# Interface changes in a minibinder against a lipoyl-binding domain-containing protein

The starting design is a 92-residue minibinder that sits against the strands and adjoining loops of a lipoyl-binding domain-containing protein from Polycladospora coralii.

Target sequence, possibly a single domain of the protein: MIVRINRIKNSNSRGTIVEVASDYGTIEATWMGEVPDLQKLYDVEFDIPIKLRWGNEIKKSNHNSYSIYSFSESTCLIGKIVSSDRVDNCTLFKIGNSNVLLETIGEVYEAGSMIEVTTPEVLLYNTHV

Starting binder sequence: MPSRRDELREIVVEDAKEFFVASKRFPRSEAYDVLAEILLDLGLSSLSELADYLRRNYPNPIMYYTDSRGRTYEVRKIDNPELPNEIRIIRR

Folding the sequences together gives this model.
């Protein structure tokens, strides 16, 4: 996903807190690795560092479009289930053309369902593309 | 002369245009390095060959791989009709 660095905030134990803007919205996230440059465009990968419960952090969405936004101390990601697996308890989730592998607990929703994922933290990795 | 590992990494990156590499707890750029190391250790030359190896040897159990730094990975071929070319690699 292409993002622009709008703000660089304080660091935490994992990395640098940034505000980034994308075609799908603006979020606060933890930037992994080298501190990025303000107002620069990057191609990034997302990681969600917690286990997500179906019916709790993950809910069915009534929205038909991809969206990301931060509120209070959380970030919400609206996207589509691509595939799930019961052996690794992971679900492949997409926001536009960007795929994110989710680690989940509980009963999986159907592939193709739109879902809303709520998380206290999103990690960003520069793809260097 | 580039090393065989470096050549295999370039092959992995090119193959990842058709095979979807899904990583967890570490970025895909590092996953390409680990997959190249796996190909080298197994004497394989592509993600297609790795997918065939995983289907034959690990149809439902996870393949566990430990790298030279002692980090452990769970590696799987995902057989989903909606996404037939997915390889998952999860750092533990």
């Amino acid at each position: 996903m292409i993002v622009r660095i709008n703000r660089i905030k304080n660091s935490n134990s994992r990395g640098t807190i940034v505000e980034v803007a994308s075609d799908y919205g603006t979020i606060e996230a933890t930037w992994m690795g080298e501190v990025p440059d303000l107002q620069k465009l990057y191609d990034v990968e997302f990681d969600i560092p917690i286990k997500l419960r179906w019916g709790n952090e993950i809910k069915k969405s009534n929205h038909n479009s991809y969206s990301i936004y931060s509120f209070s101390e959380s970030t919400c990601l609206i996207g589509k289930i691509v595939s799930s697996d019961r052996v690794d308890n992971c679900t492949l989730f997409k926001i536009g053309n960007s795929n994110v592998l989710l680690e989940t607990i509980g009963e999986v929703y159907e592939a193709g369902s739109m879902i809303e994922v709520t998380t206290p933290e999103v990690l960003l990795y520069n793809t260097h593309v | 002369m580039p090393s065989r590992r470096d050549e295999l990494r370039e092959i992995v990156v090119e193959d990842a245009k058709e095979f979807f590499v899904a990583s967890k707890r570490f970025p895909r750029s590092e996953a390409y390095d680990v997959l190249a190391e796996i190909l080298l250790d197994l004497g394989l030359s592509s993600l297609s060959e790795l997918a065939d190896y995983l289907r034959r040897n690990y149809p439902n159990p996870i393949m566990y791989y430990t790298d030279s730094r002692g980090r452990t990975y769970e590696v799987r071929k995902i057989d989903n009709p909606e996404l037939p070319n997915e390889i998952r690699i999860i750092r533990r």

Binder strands 3 and 4 cover the target segment from V82 to C90, where the binder's R76 and R88 meet acidic side chains. Binder strand 1 rests F20 and K24 against target L92 and L101, respectively. Nearby, binder K24 pairs with target D47, R28 with target E45, and both R25 and R92 with target E103.

All structures and binding outcomes here are computed predictions, not measurements. Each step modifies the current lead, the best design so far, and residues belong to the binder unless marked as the target's.

## Helix 2 and the strand contacts

The R28Y variant, modelled with the target, is seemingly a weaker binder than the starting design. R28 makes a salt bridge and a backbone hydrogen bond with target E45. Tyrosine lies against target E45 and T127 but forms neither bond, and R88 loses its contacts with target C90. The new packing apparently cannot offset these losses.

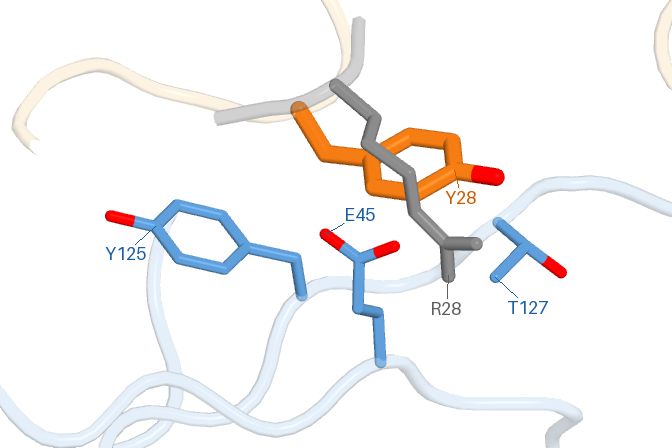
R28Y near target E45, Y125 and T127, with the old binder laid onto the new pose, the old side chain gray, the new one orange and target residues blue. Throughout, dashed lines are the polar contacts of just the one model drawn; the discussion ignores those that don't recur across predictions.

Carrying E86R, the modelled complex appears far less stable than that of the current lead. E86 on strand 4 hydrogen-bonds to target S83, whereas the variant cannot be placed reliably. Reversing the charge may both remove that bond and repel nearby R88.

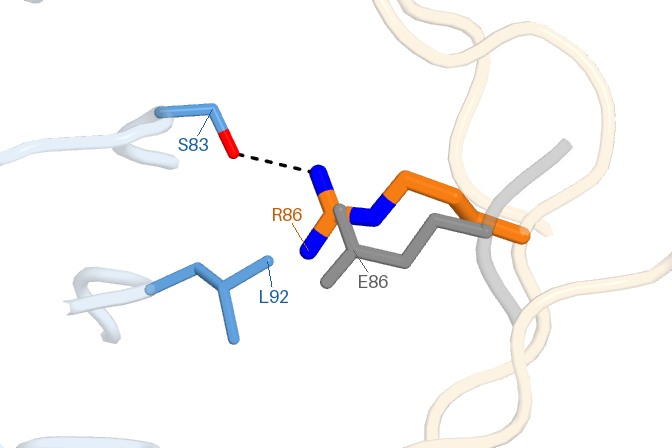
E86R with target S83 and L92.

Predicted binding under I78Y and R88A is severely impaired. I78 on strand 3 rests on target D85, while R88 on strand 4 pairs with target D88, hydrogen-bonds to target S83 and the C90 backbone, and lies along target C90 and L101. Alanine could do little of this, but no dependable pose emerges and the two effects cannot be separated.

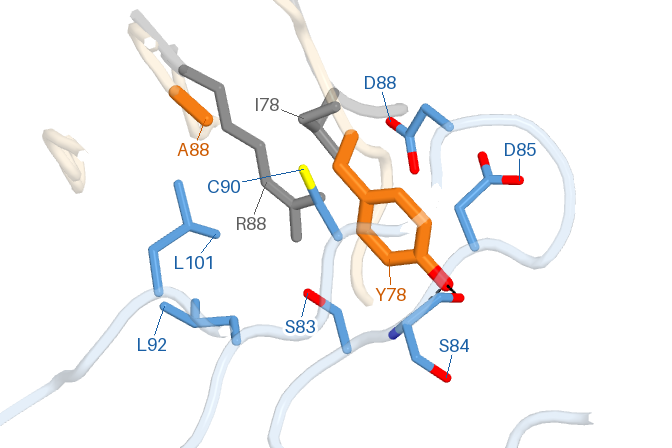
I78Y and R88A with target S83, D85, D88, C90 and L101.

Computed binding by the variant with K24R and R88E trails that of the current lead by a wide margin. K24 normally pairs with target D47 and hydrogen-bonds to the target backbone at I48 and L101. The variant's placement is uncertain. Arginine keeps the charge at position 24, whereas glutamate at 88 would plausibly repel target D88.

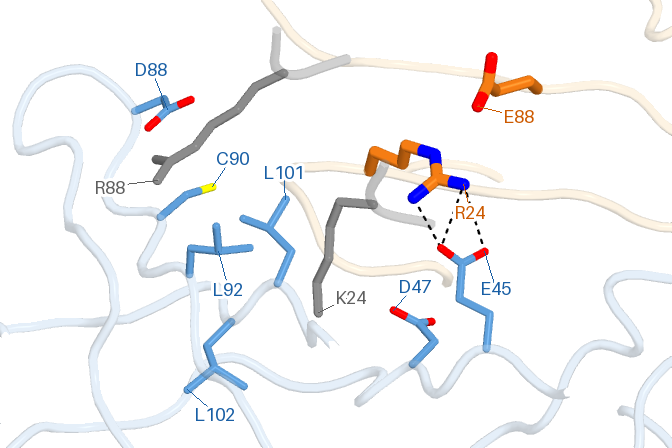
K24R and R88E with target D47, D88, C90 and L101.

The I90H variant is predicted to perform worse than the current lead. I90 on strand 4 contacts target D88; histidine also reaches target C90 and L101, while R88 stops packing against target C90. Despite its wider reach, a polar ring may suit this partly hydrophobic site less well.

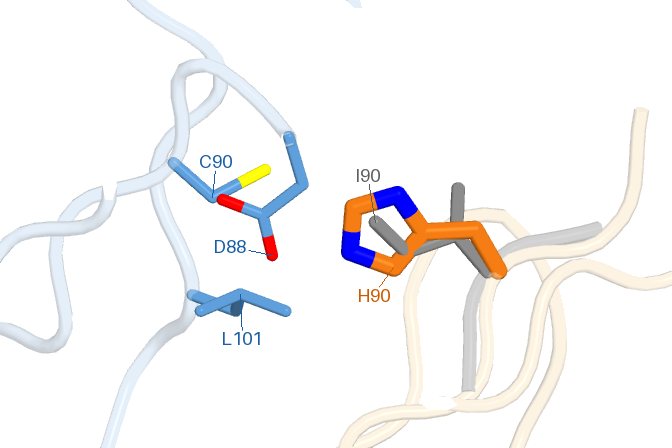
I90H with target D88, C90 and L101.

Modelled with the target, R88T is seemingly a much weaker binder. No convincing arrangement is found. This change isolates position 88 and suggests that short, neutral threonine cannot replace an arginine spanning target S83, D88 and L101.

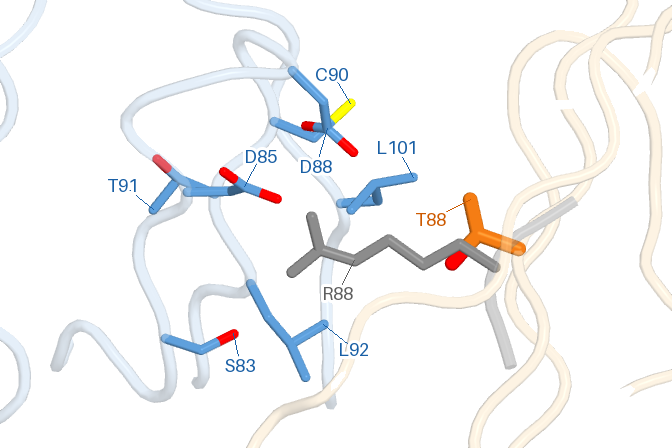
R88T with target S83, D88, C90 and L101.

With R76Q and R88L, the predicted complex appears far less stable than the current lead's. R76 on strand 3 ordinarily forms salt bridges with target D85 and D88 and leans on target V87. The variant has no well-defined pose, possibly because neither glutamine nor leucine offers this acidic patch a positive charge.

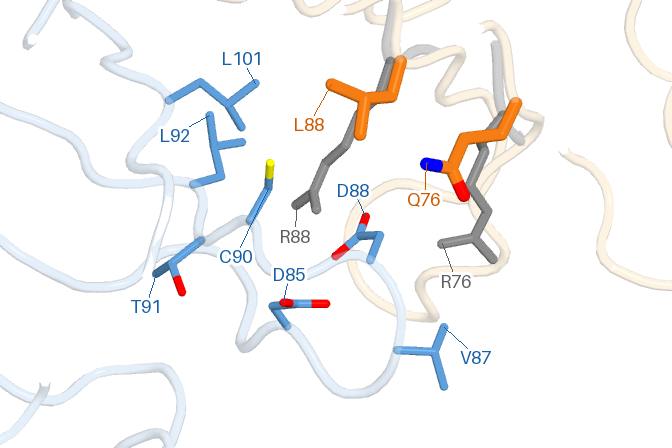
R76Q and R88L with target D85, V87, D88, C90 and L101.

Under R28K and E86D, modelled binding is impaired. Lysine retains the packing and backbone hydrogen bond with target E45 but loses the salt bridge. Aspartate only grazes target S83 and L92, apparently too short to make glutamate's hydrogen bond.

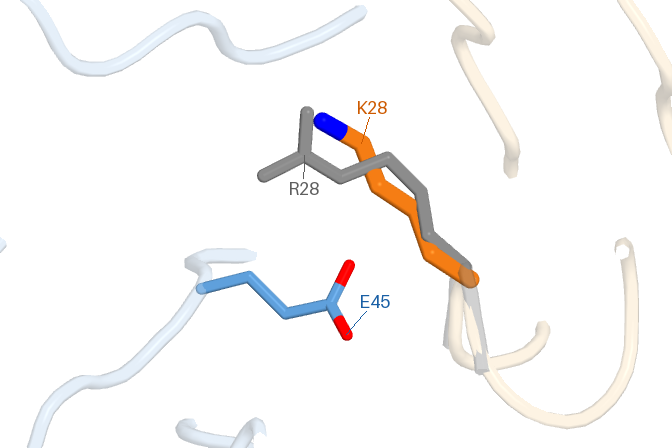
R28K with target E45.

## Loop contacts and helix 2

Predicted binding by N80G resembles that of the current lead, which stays in place. Glycine gives up the loop's contact with target S83, while R76 gains packing on target D88 and R88 bonds to the target S83 backbone. These adjustments may compensate.

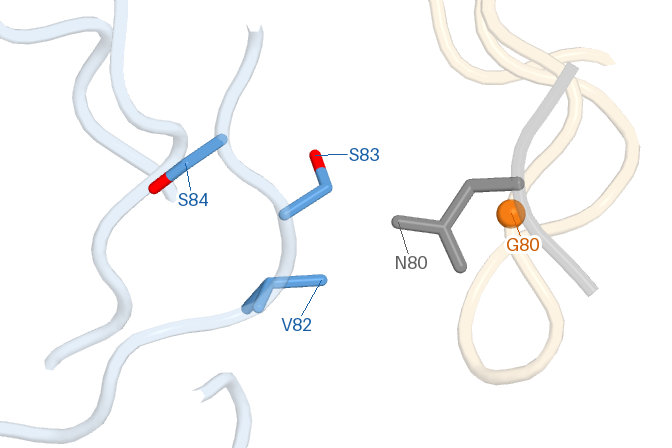
N80G with target V82, S83 and S84.

R28K alone is expected to perform on par with the current lead and is not kept. The salt bridge to target E45 again disappears while the packing and backbone bond survive; N80 and R88 also lose contact with target S83 and C90, respectively. This tolerance points to E86D as the likelier liability in the earlier pair.

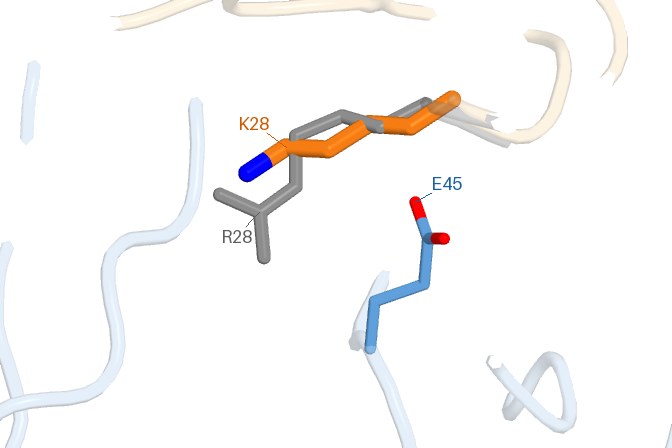
R28K beside target E45.

The modelled R25G variant is seemingly a stronger binder and becomes the current lead. Glycine gives up the salt bridge to target E103 and only brushes target D47 and Y125. Elsewhere, N80 and R88 gain hydrogen bonds to the target backbone at V82 and S83, and R76 settles against target D88, although R88 no longer packs against target C90. A more flexible loop may let the rest of the interface seat better.

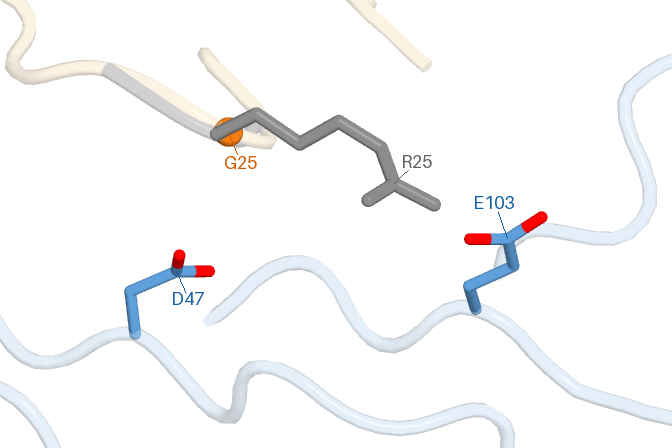
R25G with target D47 and E103.

Carrying F26M and E82D, the computed complex appears less stable than that of the current lead. F26 has a marginal contact with target Y125 that methionine does not maintain, and neither acid at loop position 82 engages the target steadily. N80 loses its bond to the target V82 backbone, so the cost may be indirect.

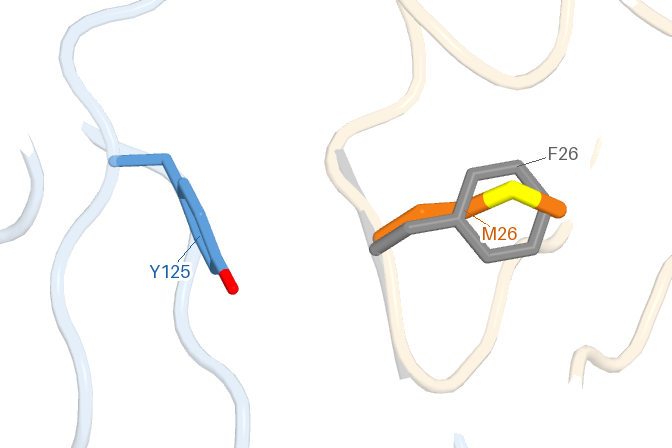
F26M with target Y125.

Predicted binding under P27N and I90A is strongly impaired. Asparagine still rests on target Y125, but alanine abandons the packing that I90 now makes on target D88 and C90, and R92 loses the current lead's hydrogen bond to the target D88 backbone. Both the lost bulk and the loss of proline's rigidity could contribute.

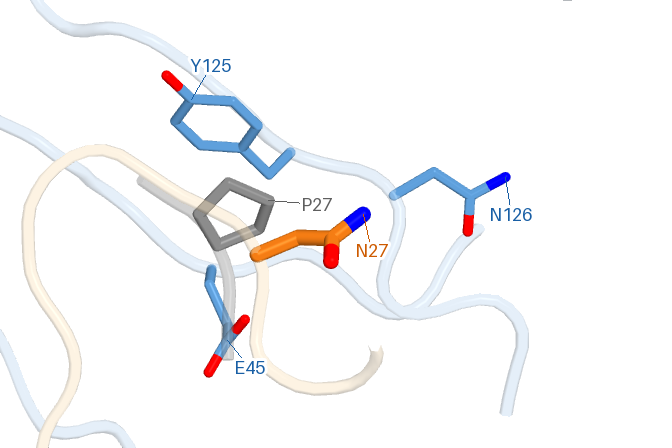
P27N with target E45, Y125 and N126.

Modelled binding by N60D resembles that of the current lead, and the change is set aside. Both side chains merely skim target V87, so the added charge probably lies too far to the edge to matter.

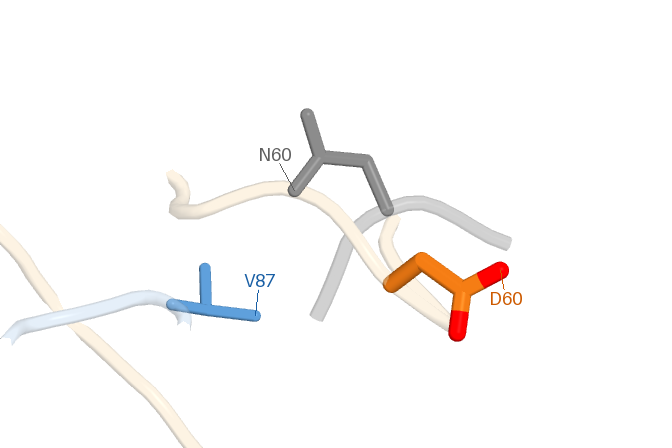
N60D with target V87.

## Strands 1 and 4 and the surrounding loops

The variant with F20Y and R92F is predicted to perform far worse than the current lead. Tyrosine preserves the contacts of F20 with target L92 and N99. Phenylalanine at the C-terminus, however, loses the salt bridge to target E103 and the bond to the target D88 backbone. That is the more visible loss, though the tyrosine hydroxyl may also carry a cost.

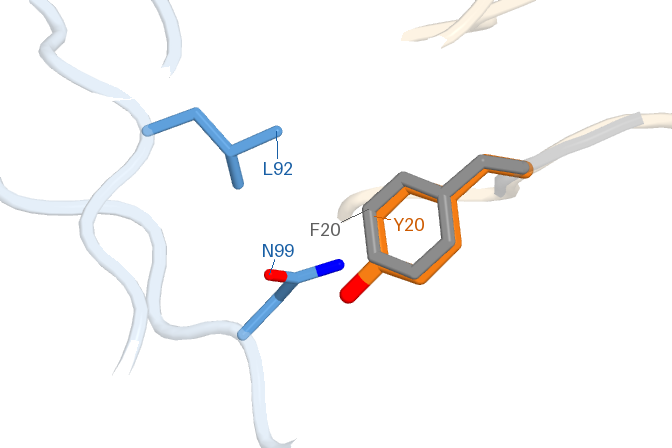
F20Y with target L92 and N99.

In the modelled complex, I89V is seemingly no different as a binder and is not retained. Neither residue at this strand 4 position contacts the target consistently. Neighbouring I90 gains contact with target L101 without evident benefit.

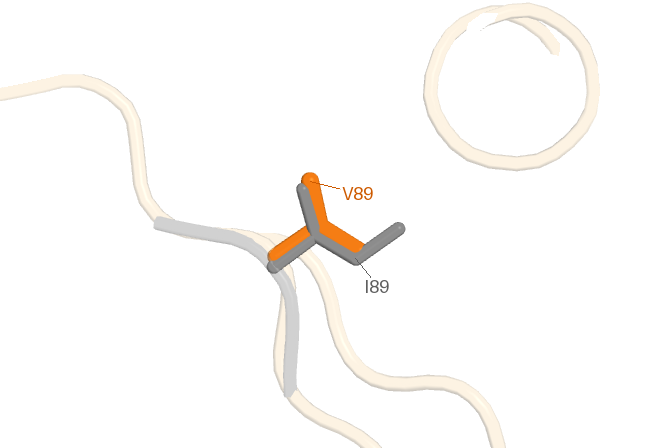
I89V, with no target residue close enough to be drawn.

With R28Q and I90R, the predicted complex appears much less stable than the current lead's. Glutamine keeps only the backbone bond to target E45, and arginine trades packing on target D88 and C90 for a salt bridge to target E103. N80 also lets go of target V82 and S83, and R92 of the target D88 backbone. The new ion pair seems a poor exchange.

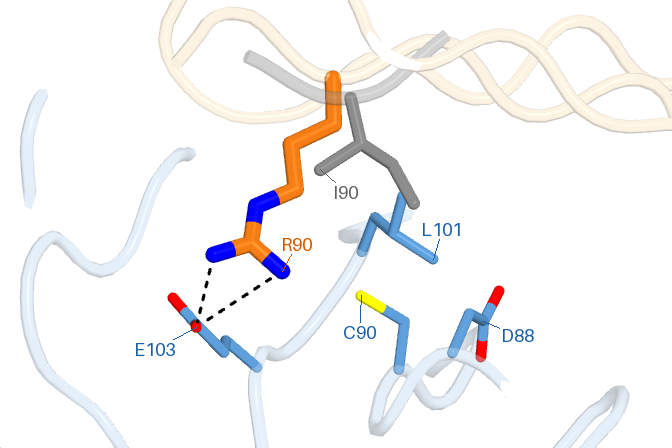
I90R with target D88, C90, L101 and E103.

Computed binding under F20R and R92Q is greatly impaired. Arginine at 20 touches target L92 but no longer target N99, glutamine forfeits the bonds of R92 to target D88 and E103, and N80 again disengages. Placing a charge against leucine and removing one beside glutamate could both be unfavorable.

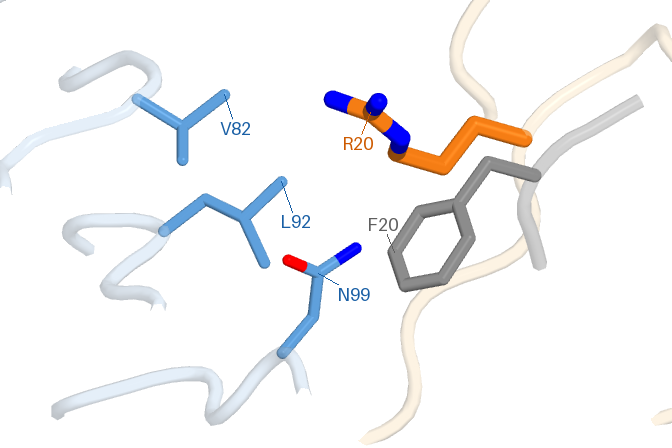
F20R with target V82, L92 and N99.

Predicted binding by the variant with F26Q and P61G surpasses that of the current lead, and both changes are kept. Glutamine drops the faint contact with target Y125, while glycine, unlike proline, just reaches target V87. These contacts explain little. A22 and I90 now pack against target L101, and R88 against target C90, suggesting that the altered loops let the strands fit more closely. Neither change can be credited alone.

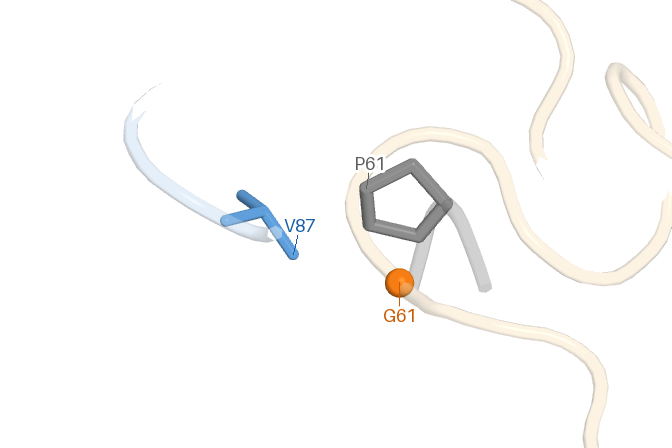
P61G with target V87.

## The whole interface

The best design carries R25G, F26Q and P61G. Its interface is modelled with confidence, and it is predicted to bind far better than the starting design.

Final binder sequence: MPSRRDELREIVVEDAKEFFVASKGQPRSEAYDVLAEILLDLGLSSLSELADYLRRNYPNGIMYYTDSRGRTYEVRKIDNPELPNEIRIIRR

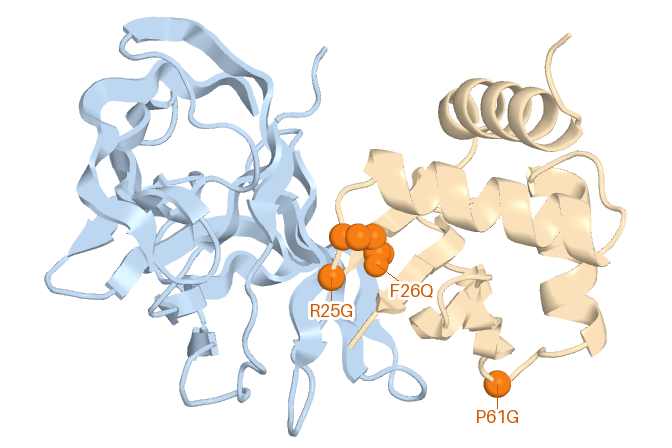
The final complex, with the target pale blue, the binder pale orange and side chains that differ from the start as orange spheres.

The predictions favor long, positive side chains over the target's acidic residues, supported by hydrophobic packing. R88 is the clearest case, since every variant replacing it is expected to bind far more weakly. K24, R76 and R92 also appear worth keeping opposite target D47, D85/D88 and E103, although they are varied only in pairs. Position 86 favors glutamate, which reaches target S83, and position 28 accepts arginine or lysine against target E45.

For packing, the models favor isoleucine at 90 beside target C90 and L101 and, less certainly, phenylalanine at 20 against target L92. They argue against shortening or reversing the charges at 86 and 88, and against polar or very small residues at 90. The predicted gains come from the flanking loops, where glycine at 25, and glutamine at 26 together with glycine at 61, accompany closer contact along the binder's unchanged strands.